# Substitutions in a minibinder against a bacterial nucleotidyltransferase domain

The target is a bacterial protein containing a polymerase beta nucleotidyltransferase domain, and the binder is a helical miniprotein of 92 residues.

Target sequence: MDISKCANYLKDKEKRKIWEREKIRRKAMAKLSLLNKILSNFSEVKKAYIFGSIIKEGKFRENSDIDIALEGKVKGDYFLIWSELEEKLNEGVDLRILNSGVTSQIIKKEGKLIYERRN

Starting binder sequence: NEEKELAEEIEEIFKKVFDDEVKKEIDELRKKASSDGKYIKLDRFLAAMPKQFERIVNKAKKGGESIEDVEERLEQMIEALAEFLERLAKKL

Predicted structure:
């Protein structure tokens, strides 16, 4: 067995694997264009961020959830919003509500703002 | 161990939230909302609730989130459920 050919085979296999993950991520990211229309129906939603694997190249997989964080007084609408998101995106969604805690501050700093209510 | 105990606590809270008394109250709300599309959305949300609790339990079992984060997420879900049911009842 030629060790050099084996190494090249493994490198090519890993590149194809990363490329396939990126196709999945880009397909999911394209669906997020629907967020503005969906979230605009919920007047108490002021901002929404995406974070986690969906915004990290090569990290989003077919069984990954889209991590979304909302800013606003939206606890009463939480399950309505969650249900609409999963239905219309046809993706698993992990929805949380931002507060003053450390995790929420990290999300605001490192996440991507993808919806902001105009008013 | 602490993560295991928290996951068990979350599962116990879920069982308390969806006990027979809660199911009975939901059935009364369905009867009132049957003429208006709310019934369909309520059924979908109730079918989805176990998935959200299971997601939180699985993340707690895997580790990587602080116990404080997991507890906070659980509290948010319980409060969200209570507020959702309260608003639904007011509309009926």
């Amino acid at each position: 067995m030629d060790i050099s050919k084996c190494a090249n085979y493994l490198k090519d296999k890993e590149k194809r694997k990363i490329w396939e993950r990126e196709k999945i991520r880009r397909k999911a990211m394209a669906k997020l264009s629907l967020l503005n229309k969906i979230l605009s129906n919920f007047s108490e939603v002021k901002k929404a961020y995406i974070f986690g694997s969906i915004i990290k190249e090569g990290k989003f997989r077919e069984n990954s959830d889209i991590d979304i964080a909302l800013e606003g007084k939206v606890k009463g609408d939480y399950f309505l919003i969650w249900s609409e998101l999963e239905e219309k995106l046809n993706e698993g969604v992990d929805l949380r509500i931002l507060n003053s805690g450390v995790t929420s501050q990290i999300i605001k700093k490192e996440g991507k703002l993808i919806y902001e209510r105009r008013n | 161990n602490e993560e295991k105990e928290l996951a068990e606590e979350i599962e116990e809270i879920f069982k308390k939230v969806f006990d027979d008394e809660v199911k009975k109250e939901i059935d009364e709300l369905r009867k009132k909302a049957s003429s208006d599309g709310k019934y369909i959305k309520l059924d979908r949300f109730l079918a989805a609730m176990p998935k959200q609790f299971e997601r939180i339990v699985n993340k707690a079992k895997k580790g990587g989130e602080s116990i404080e984060d997991v507890e906070e997420r659980l509290e948010q879900m319980i409060e969200a459920l209570a507020e959702f049911l309260e608003r639904l009842a007011k509309k009926l």

The site includes a target helix bearing Tyr78, Phe79, Leu80 and Trp82, a strand running from Val93 to Ile97, and the acidic residues Asp65 and Asp67. The binder faces it with helices 3 and 4. None of these binders has been made or assayed, so all structures and outcomes are computed predictions.

Every substitution is in the binder. Each candidate is built from and compared with the template, the best design up to that point.

## 1. Arg73Gln and Phe84Leu

In helix 4, binder Arg73 forms a salt bridge with target Asp94 and lies against target Arg96, while binder Phe84 contacts target Leu80. Arg73Gln and Phe84Leu are modeled together and appear to impair binding. The candidate cannot be placed reliably, perhaps because it gives up both a charge pair and an aromatic ring.

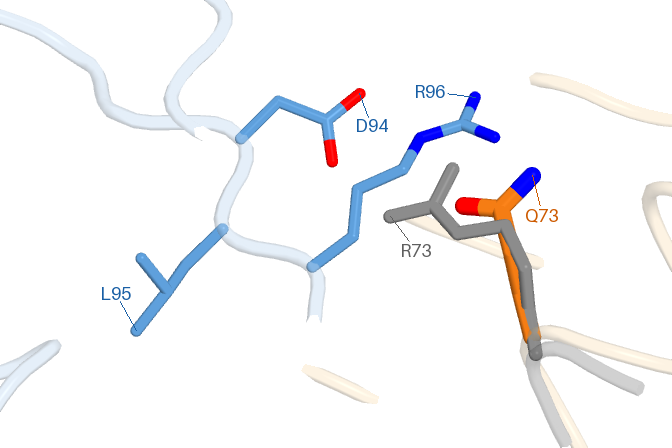
Arg73Gln near target Asp94, Leu95 and Arg96, with the old side chain gray, the new one orange and target residues blue. Here and below, any dashes link polar atoms that lie close in one sampled model; some don't hold up in repeat predictions, and the text doesn't count them.

## 2. Phe45His and Ala80Tyr

Binder Phe45, in helix 3, rests on target Phe79 and Leu80; binder Ala80, in helix 4, meets target Lys75, Tyr78 and Phe79. Next to the template, the Phe45His/Ala80Tyr variant is predicted to bind better, and it becomes the template. His45 retains only target Leu80, whereas Tyr80 contacts target Lys75 and Tyr78 and reaches Ile97. The tyrosine plausibly fills space that alanine leaves empty, although neither substitution is tested alone.

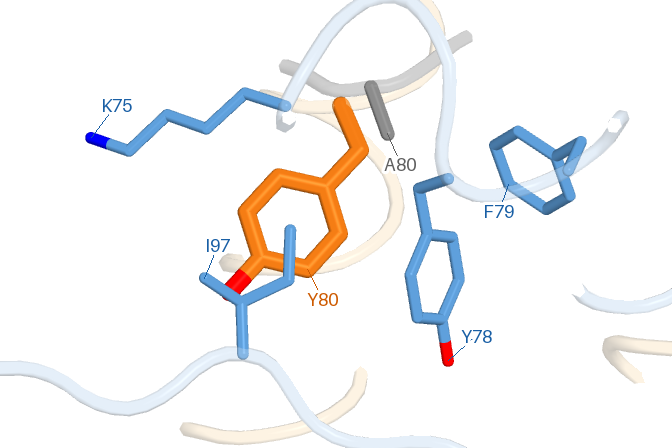
Ala80Tyr with target Lys75, Tyr78, Phe79 and Ile97.

## 3. Arg73Tyr and Glu79Gln

Arg73Tyr replaces a residue that pairs with target Asp94 and hydrogen-bonds to the backbone of target Leu95. Glu79Gln, also in helix 4, neutralizes the partner of target Lys75. The predicted outcome is a large decline in binding. No dependable complex emerges, possibly because neither replacement can form a salt bridge.

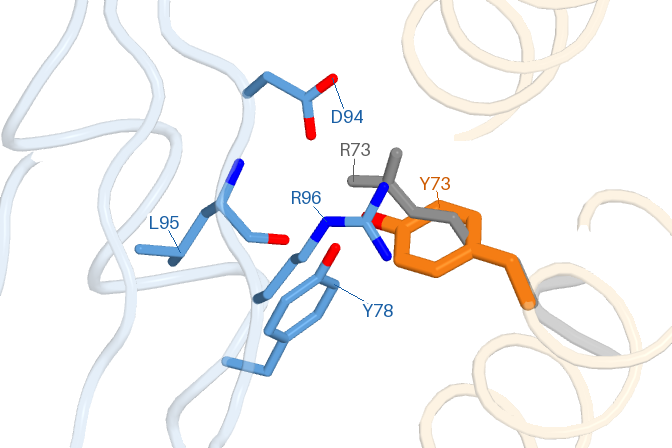
Arg73Tyr laid onto the template pose, near target Tyr78, Asp94, Leu95 and Arg96.

## 4. Glu83Lys and Phe84Lys

These helix 4 neighbors, binder Glu83 and Phe84, touch target Lys75 and Leu80, respectively. Together, Glu83Lys and Phe84Lys lower predicted affinity sharply. The binding mode is uncertain, but one lysine would face a like charge and the other a nonpolar side chain.

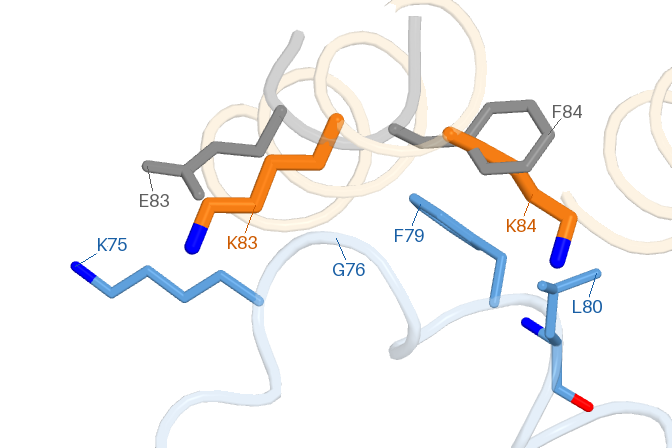
Glu83Lys and Phe84Lys laid onto the template pose, near target Lys75, Gly76, Phe79 and Leu80.

## 5. Arg73Gln and Tyr80Asp

Binder Arg73 holds the target strand at Asp94 and Leu95, and binder Tyr80 lies against target Lys75, Tyr78 and Ile97. Predicted binding by the Arg73Gln/Tyr80Asp variant trails that of the template. The binder adopts a different pose in which neither new residue keeps a persistent contact, suggesting that helix 4 has lost its anchorage.

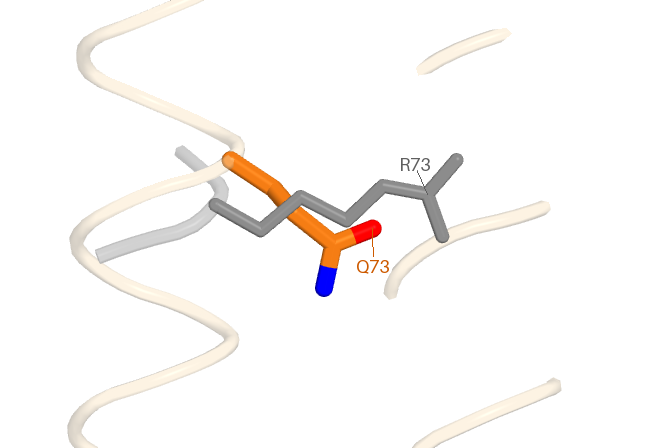
Arg73Gln with the template binder laid onto the new pose; no target residue is near enough to draw.

## 6. Ala48Phe and Leu81Ala

Binder Ala48, in helix 3, has no lasting target contact, while binder Leu81, in helix 4, touches target Phe79. Carrying Ala48Phe and Leu81Ala, the modeled complex appears about as stable as the template, which is retained. Phe48 reaches target Trp82 and Ser83, and Ala81 still meets target Phe79. The added ring contact may be offset by the smaller alanine or by polar contacts lost elsewhere.

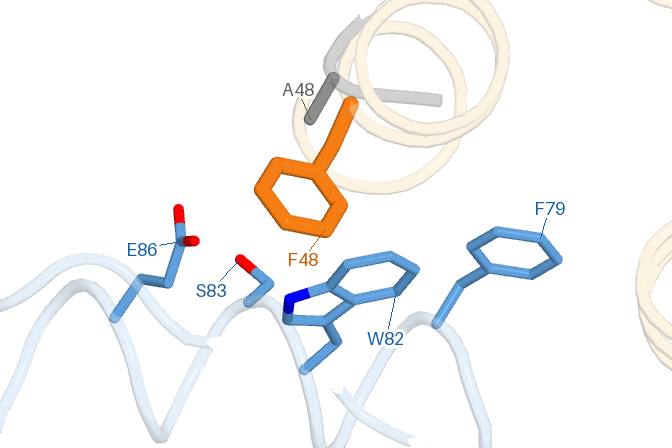
Ala48Phe with target Phe79, Trp82, Ser83 and Glu86.

## 7. Ala48Gly and Gln52Tyr

Ala48Gly trims the same unengaged position. One turn along helix 3, Gln52Tyr replaces a residue that lies against target Trp82 and hydrogen-bonds to target Ser83. In the model the pair appears to enhance binding, and both are carried forward. Gly48 only grazes target Trp82. Tyr52 nestles among target Tyr78, Phe79 and Trp82, hydrogen-bonding to Tyr78 and the Leu95 backbone. A ring probably suits this aromatic cluster, though the glycine may contribute.

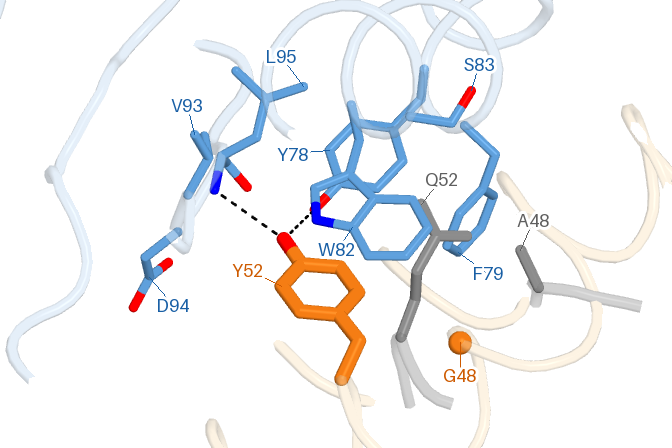
Gln52Tyr and Ala48Gly with target Tyr78, Phe79, Trp82, Ser83 and Val93 to Leu95.

## 8. His45Phe and Gln76Glu

Binder His45 now rests on target Ser83, and binder Gln76, in helix 4, just brushes target Asn99. Relative to the template, the His45Phe/Gln76Glu variant is predicted to bind far worse. Phe45 contacts target Phe79 and Leu80, and Glu76 finds no regular partner. Binder Tyr52 loses its backbone hydrogen bond and binder Phe53 leaves target Phe79, but the contacts do not readily explain so large a drop.

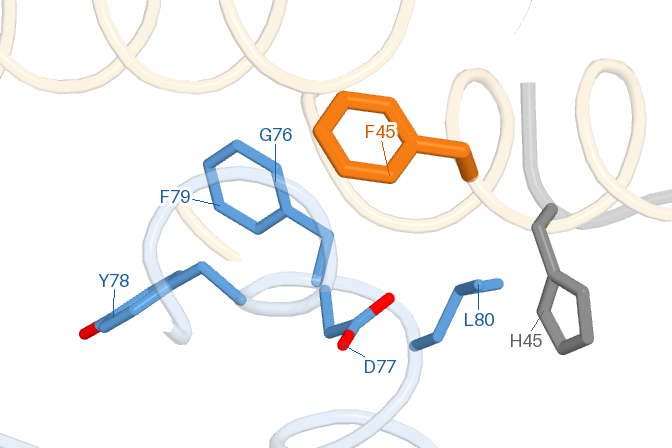
His45Phe near target Gly76 to Leu80, with the template binder laid onto the new pose.

## 9. Phe18Met and Arg55Lys

Phe18Met alters a loop residue with no consistent target contact, and Arg55Lys alters the helix 3 residue that bridges target Asp65 and Glu86. The computed result is a steep decline in binding. The model settles on no trustworthy arrangement. Lysine keeps the charge, so a disturbance of the binder's fold at position 18 is one possibility.

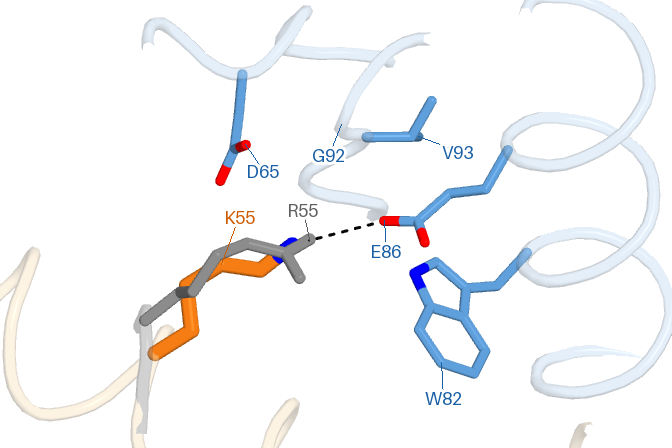
Arg55Lys with target Asp65, Trp82, Glu86, Gly92 and Val93.

## 10. Glu65His and Glu83Lys

Binder Glu65, in a loop, pairs with target Arg96, and binder Glu83 hydrogen-bonds to the backbone of target Gly76. Glu65His with Glu83Lys greatly reduces expected affinity. His65 disengages, and Lys83 lies against target Lys75. Losing a salt bridge while bringing like charges together is the likely cost.

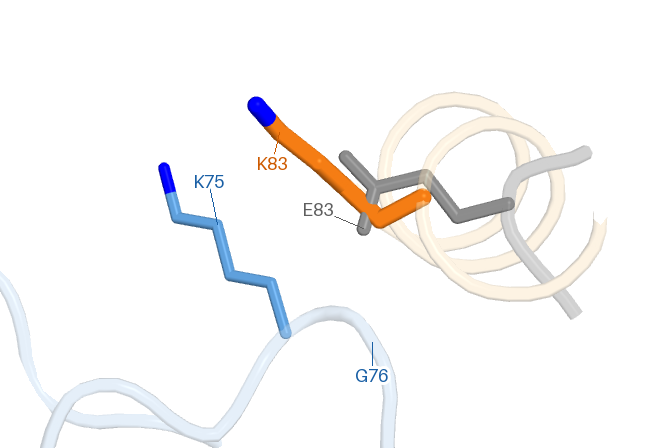
Glu83Lys with target Lys75 and Gly76.

## 11. Met49Phe and Tyr80Asn

Binder Met49, in helix 3, touches target Phe79, as does binder Tyr80, which also meets target Lys75, Tyr78 and Ile97. Modeled binding by the Met49Phe/Tyr80Asn variant falls far short of the template's. Its placement is unresolved. Asparagine probably cannot cover the same surface as tyrosine, and the rigid Phe49 may crowd the interface.

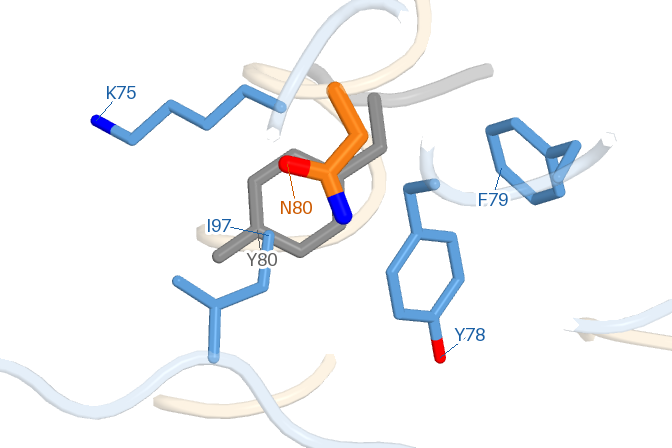
Tyr80Asn with target Lys75, Tyr78, Phe79 and Ile97.

## 12. Lys41Asn and Arg73Gln

Binder Lys41, in helix 3, forms salt bridges with target Glu84 and Glu87 near target Lys88, while binder Arg73 pairs with target Asp94. With Lys41Asn and Arg73Gln, the predicted complex appears much less stable than the template. No convincing pose is found, consistent with the removal of charge pairs on both helices.

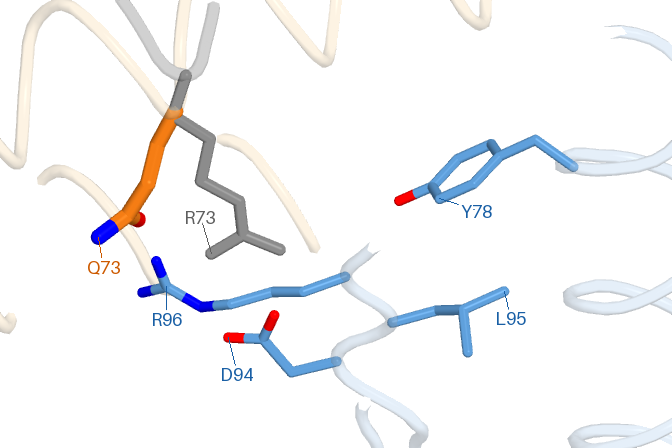
Arg73Gln laid onto the template pose, near target Tyr78, Asp94, Leu95 and Arg96.

## 13. Lys41Ile and His45Phe

Lys41Ile replaces the partner of target Glu84 and Glu87, and His45Phe the residue beside target Ser83. Modeled together, they appear to weaken binding. The pose shifts, with Ile41 on target Leu80 and Phe45 on target Phe79 and Leu80. These nonpolar contacts seemingly fail to repay the lost salt bridges, including that between binder Lys59 and target Asp67.

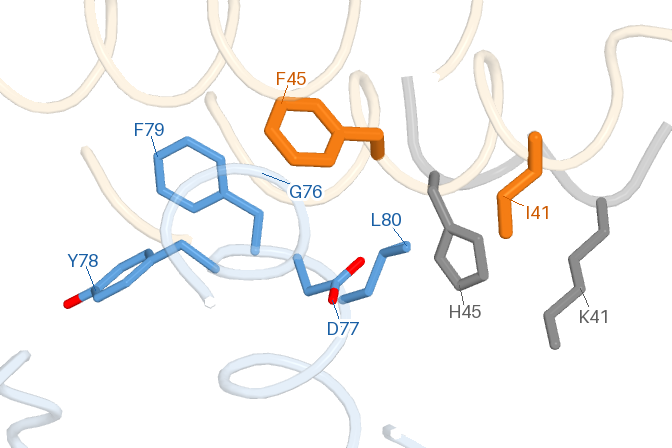
His45Phe and Lys41Ile near target Gly76 to Leu80, with the template binder laid onto the new pose.

## 14. His45Phe and Arg55Lys

In helix 3, binder His45 touches target Ser83, and binder Arg55 bridges target Asp65 and Glu86. Compared with the template, the His45Phe/Arg55Lys variant is predicted to bind far better, and it becomes the template. Phe45 spans target Phe79, Leu80 and Ser83. Lys55 keeps both salt bridges, lies along target Trp82 and hydrogen-bonds to the backbone of target Val93. Binder Ile56 and Met77 also regain contact with the target's aromatic cluster. Both substitutions appear in poorer candidates with other partners, so the gain may depend on their combination.

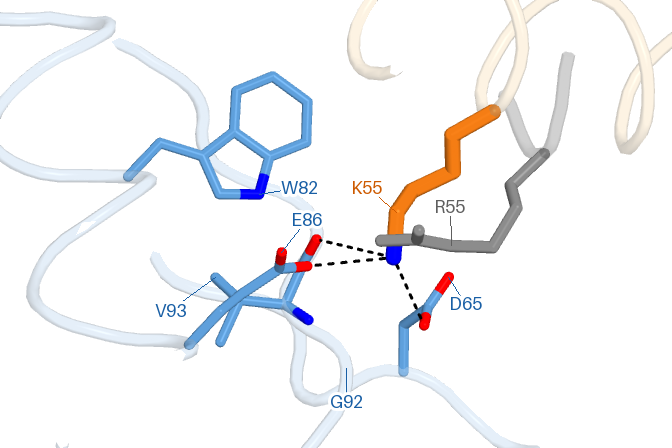
Arg55Lys with target Asp65, Trp82, Glu86, Gly92 and Val93.

## 15. Tyr52Gln and Phe84Asn

Tyr52Gln removes a ring from target Phe79 and Trp82, and Phe84Asn removes one from target Leu80. The predicted effect on binding is a large loss. Gln52 keeps only target Trp82, while Asn84 touches target Gly76, Asp77 and Phe79 and hydrogen-bonds to the target Tyr78 backbone. Binder Lys55 and Ile56 leave target Trp82, suggesting that the new polar contacts cannot replace nonpolar packing.

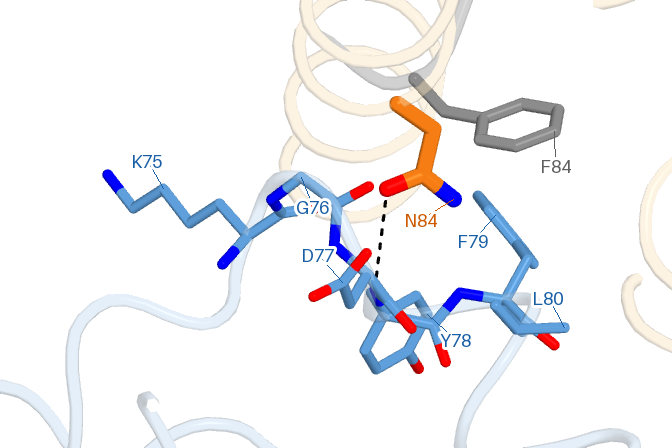
Phe84Asn with target Lys75 to Leu80.

## 16. Phe53Tyr and Glu83Asp

Binder Phe53, in helix 3, contacts target Phe79, and binder Glu83 contacts target Lys75. Phe53Tyr with Glu83Asp lowers computed affinity substantially. In a shifted pose, Tyr53 no longer holds the target, although Asp83 keeps target Lys75 and bonds to the backbone of target Gly76. Binder Arg73 loses its backbone hydrogen bond. The added hydroxyl may fit poorly, or the shorter acid may pull helix 4 out of position.

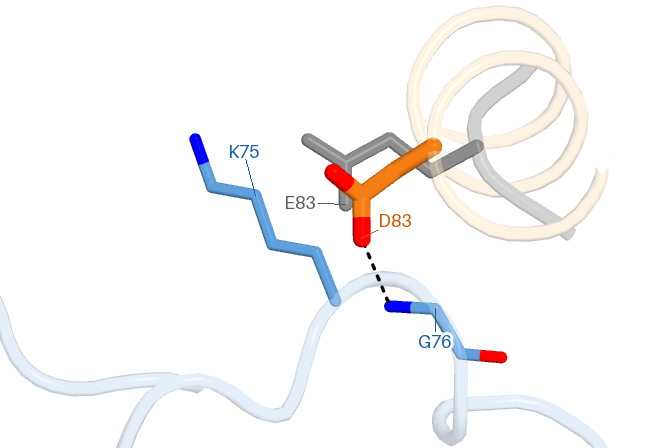
Glu83Asp with target Lys75 and Gly76.

## 17. Phe45Leu and Phe53Arg

Binder Phe45 and Phe53 both touch target Phe79, and the former also covers target Leu80 and Ser83. Predicted binding by the Phe45Leu/Phe53Arg variant lags far behind the template's. The binder shifts, Leu45 retains only target Phe79, and Arg53 makes no sustained contact. Reduced coverage and a charge at a nonpolar position are plausible causes.

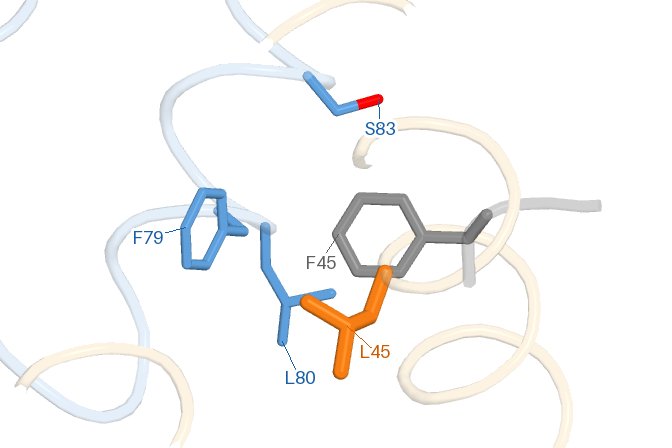
Phe45Leu with target Phe79, Leu80 and Ser83.

## 18. Lys55Arg and Tyr80Phe

Binder Lys55 engages target Asp65, Trp82, Glu86 and the Val93 backbone; binder Tyr80 engages target Lys75, Tyr78 and Ile97. Bearing Lys55Arg and Tyr80Phe, the modeled complex appears far less stable than the template. Arg55 keeps the salt bridges but lacks the backbone hydrogen bond, while Phe80 keeps the tyrosine's contacts and adds target Phe79. The pose shifts and binder Phe53 and Ile56 lose their contacts, so even conservative changes may upset the fit.

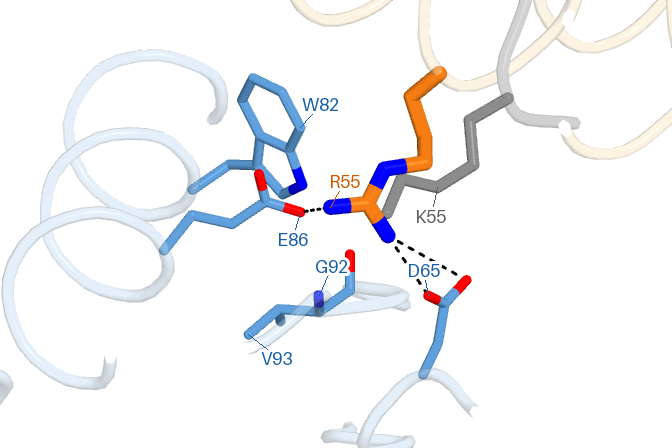
Lys55Arg with target Asp65, Trp82, Glu86, Gly92 and Val93.

## 19. Arg73Asp and Glu83Gln

Arg73Asp reverses the charge facing target Asp94, and Glu83Gln neutralizes the residue beside target Lys75. In the model, the two appear to impair binding severely. The complex is poorly defined, and repulsion between binder Asp73 and target Asp94 is a likely contributor.

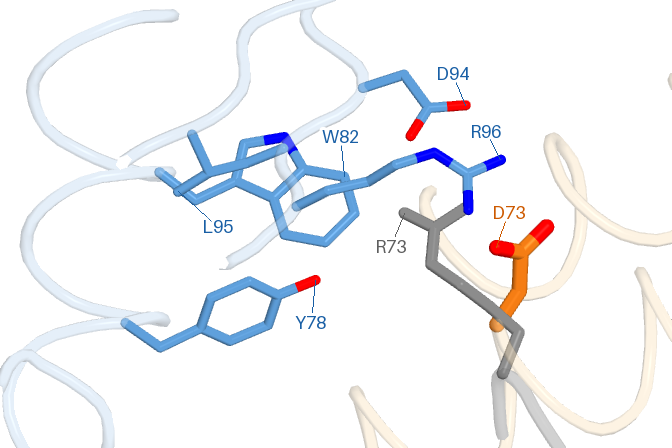
Arg73Asp laid onto the template pose, near target Tyr78, Trp82, Asp94, Leu95 and Arg96.

## The best design and what the predictions favor

Candidate 14 is the best design, predicted to bind far better than the starting binder and with a confidently modeled interface. It carries Ala48Gly, Gln52Tyr, Arg55Lys and Ala80Tyr, with position 45 restored to phenylalanine.

Final binder sequence: NEEKELAEEIEEIFKKVFDDEVKKEIDELRKKASSDGKYIKLDRFLAGMPKYFEKIVNKAKKGGESIEDVEERLEQMIEYLAEFLERLAKKL

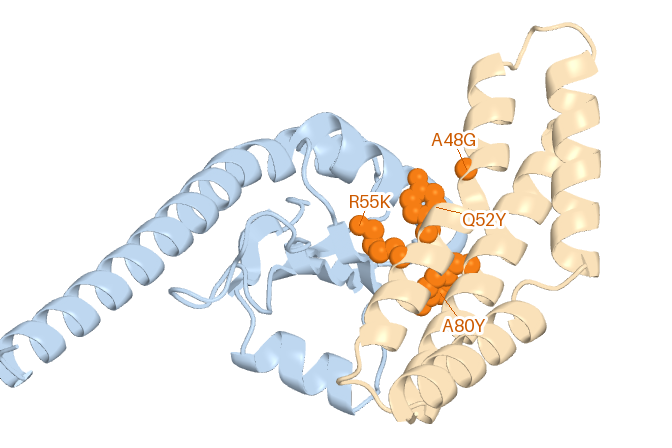
The final complex, with the target pale blue, the binder pale orange and side chains that differ from the start as orange spheres.

Because every candidate carries two substitutions, preferences at single positions are inferred. The predictions favor broad nonpolar coverage of target Tyr78, Phe79, Leu80 and Trp82. The binder supplies this with tyrosines at 52 and 80 and phenylalanines at 45, 53 and 84, supported by Met49, Ile56, Met77 and Leu81.

Around that core they favor complementary charges. Binder Lys55, in combination with Phe45, suits target Asp65 and Glu86, while binder Lys59 and Arg73 meet target Asp94. Binder Glu79 and Glu83 face target Lys75, and binder Arg87 pairs with target Asp77.

The predictions disfavor replacing Arg73, placing lysine at 83, or exchanging the rings at 52, 53, 80 and 84 for nonaromatic polar or charged side chains. Additional contacts do not suffice, and all candidates that visibly displace the binder are predicted to bind worse.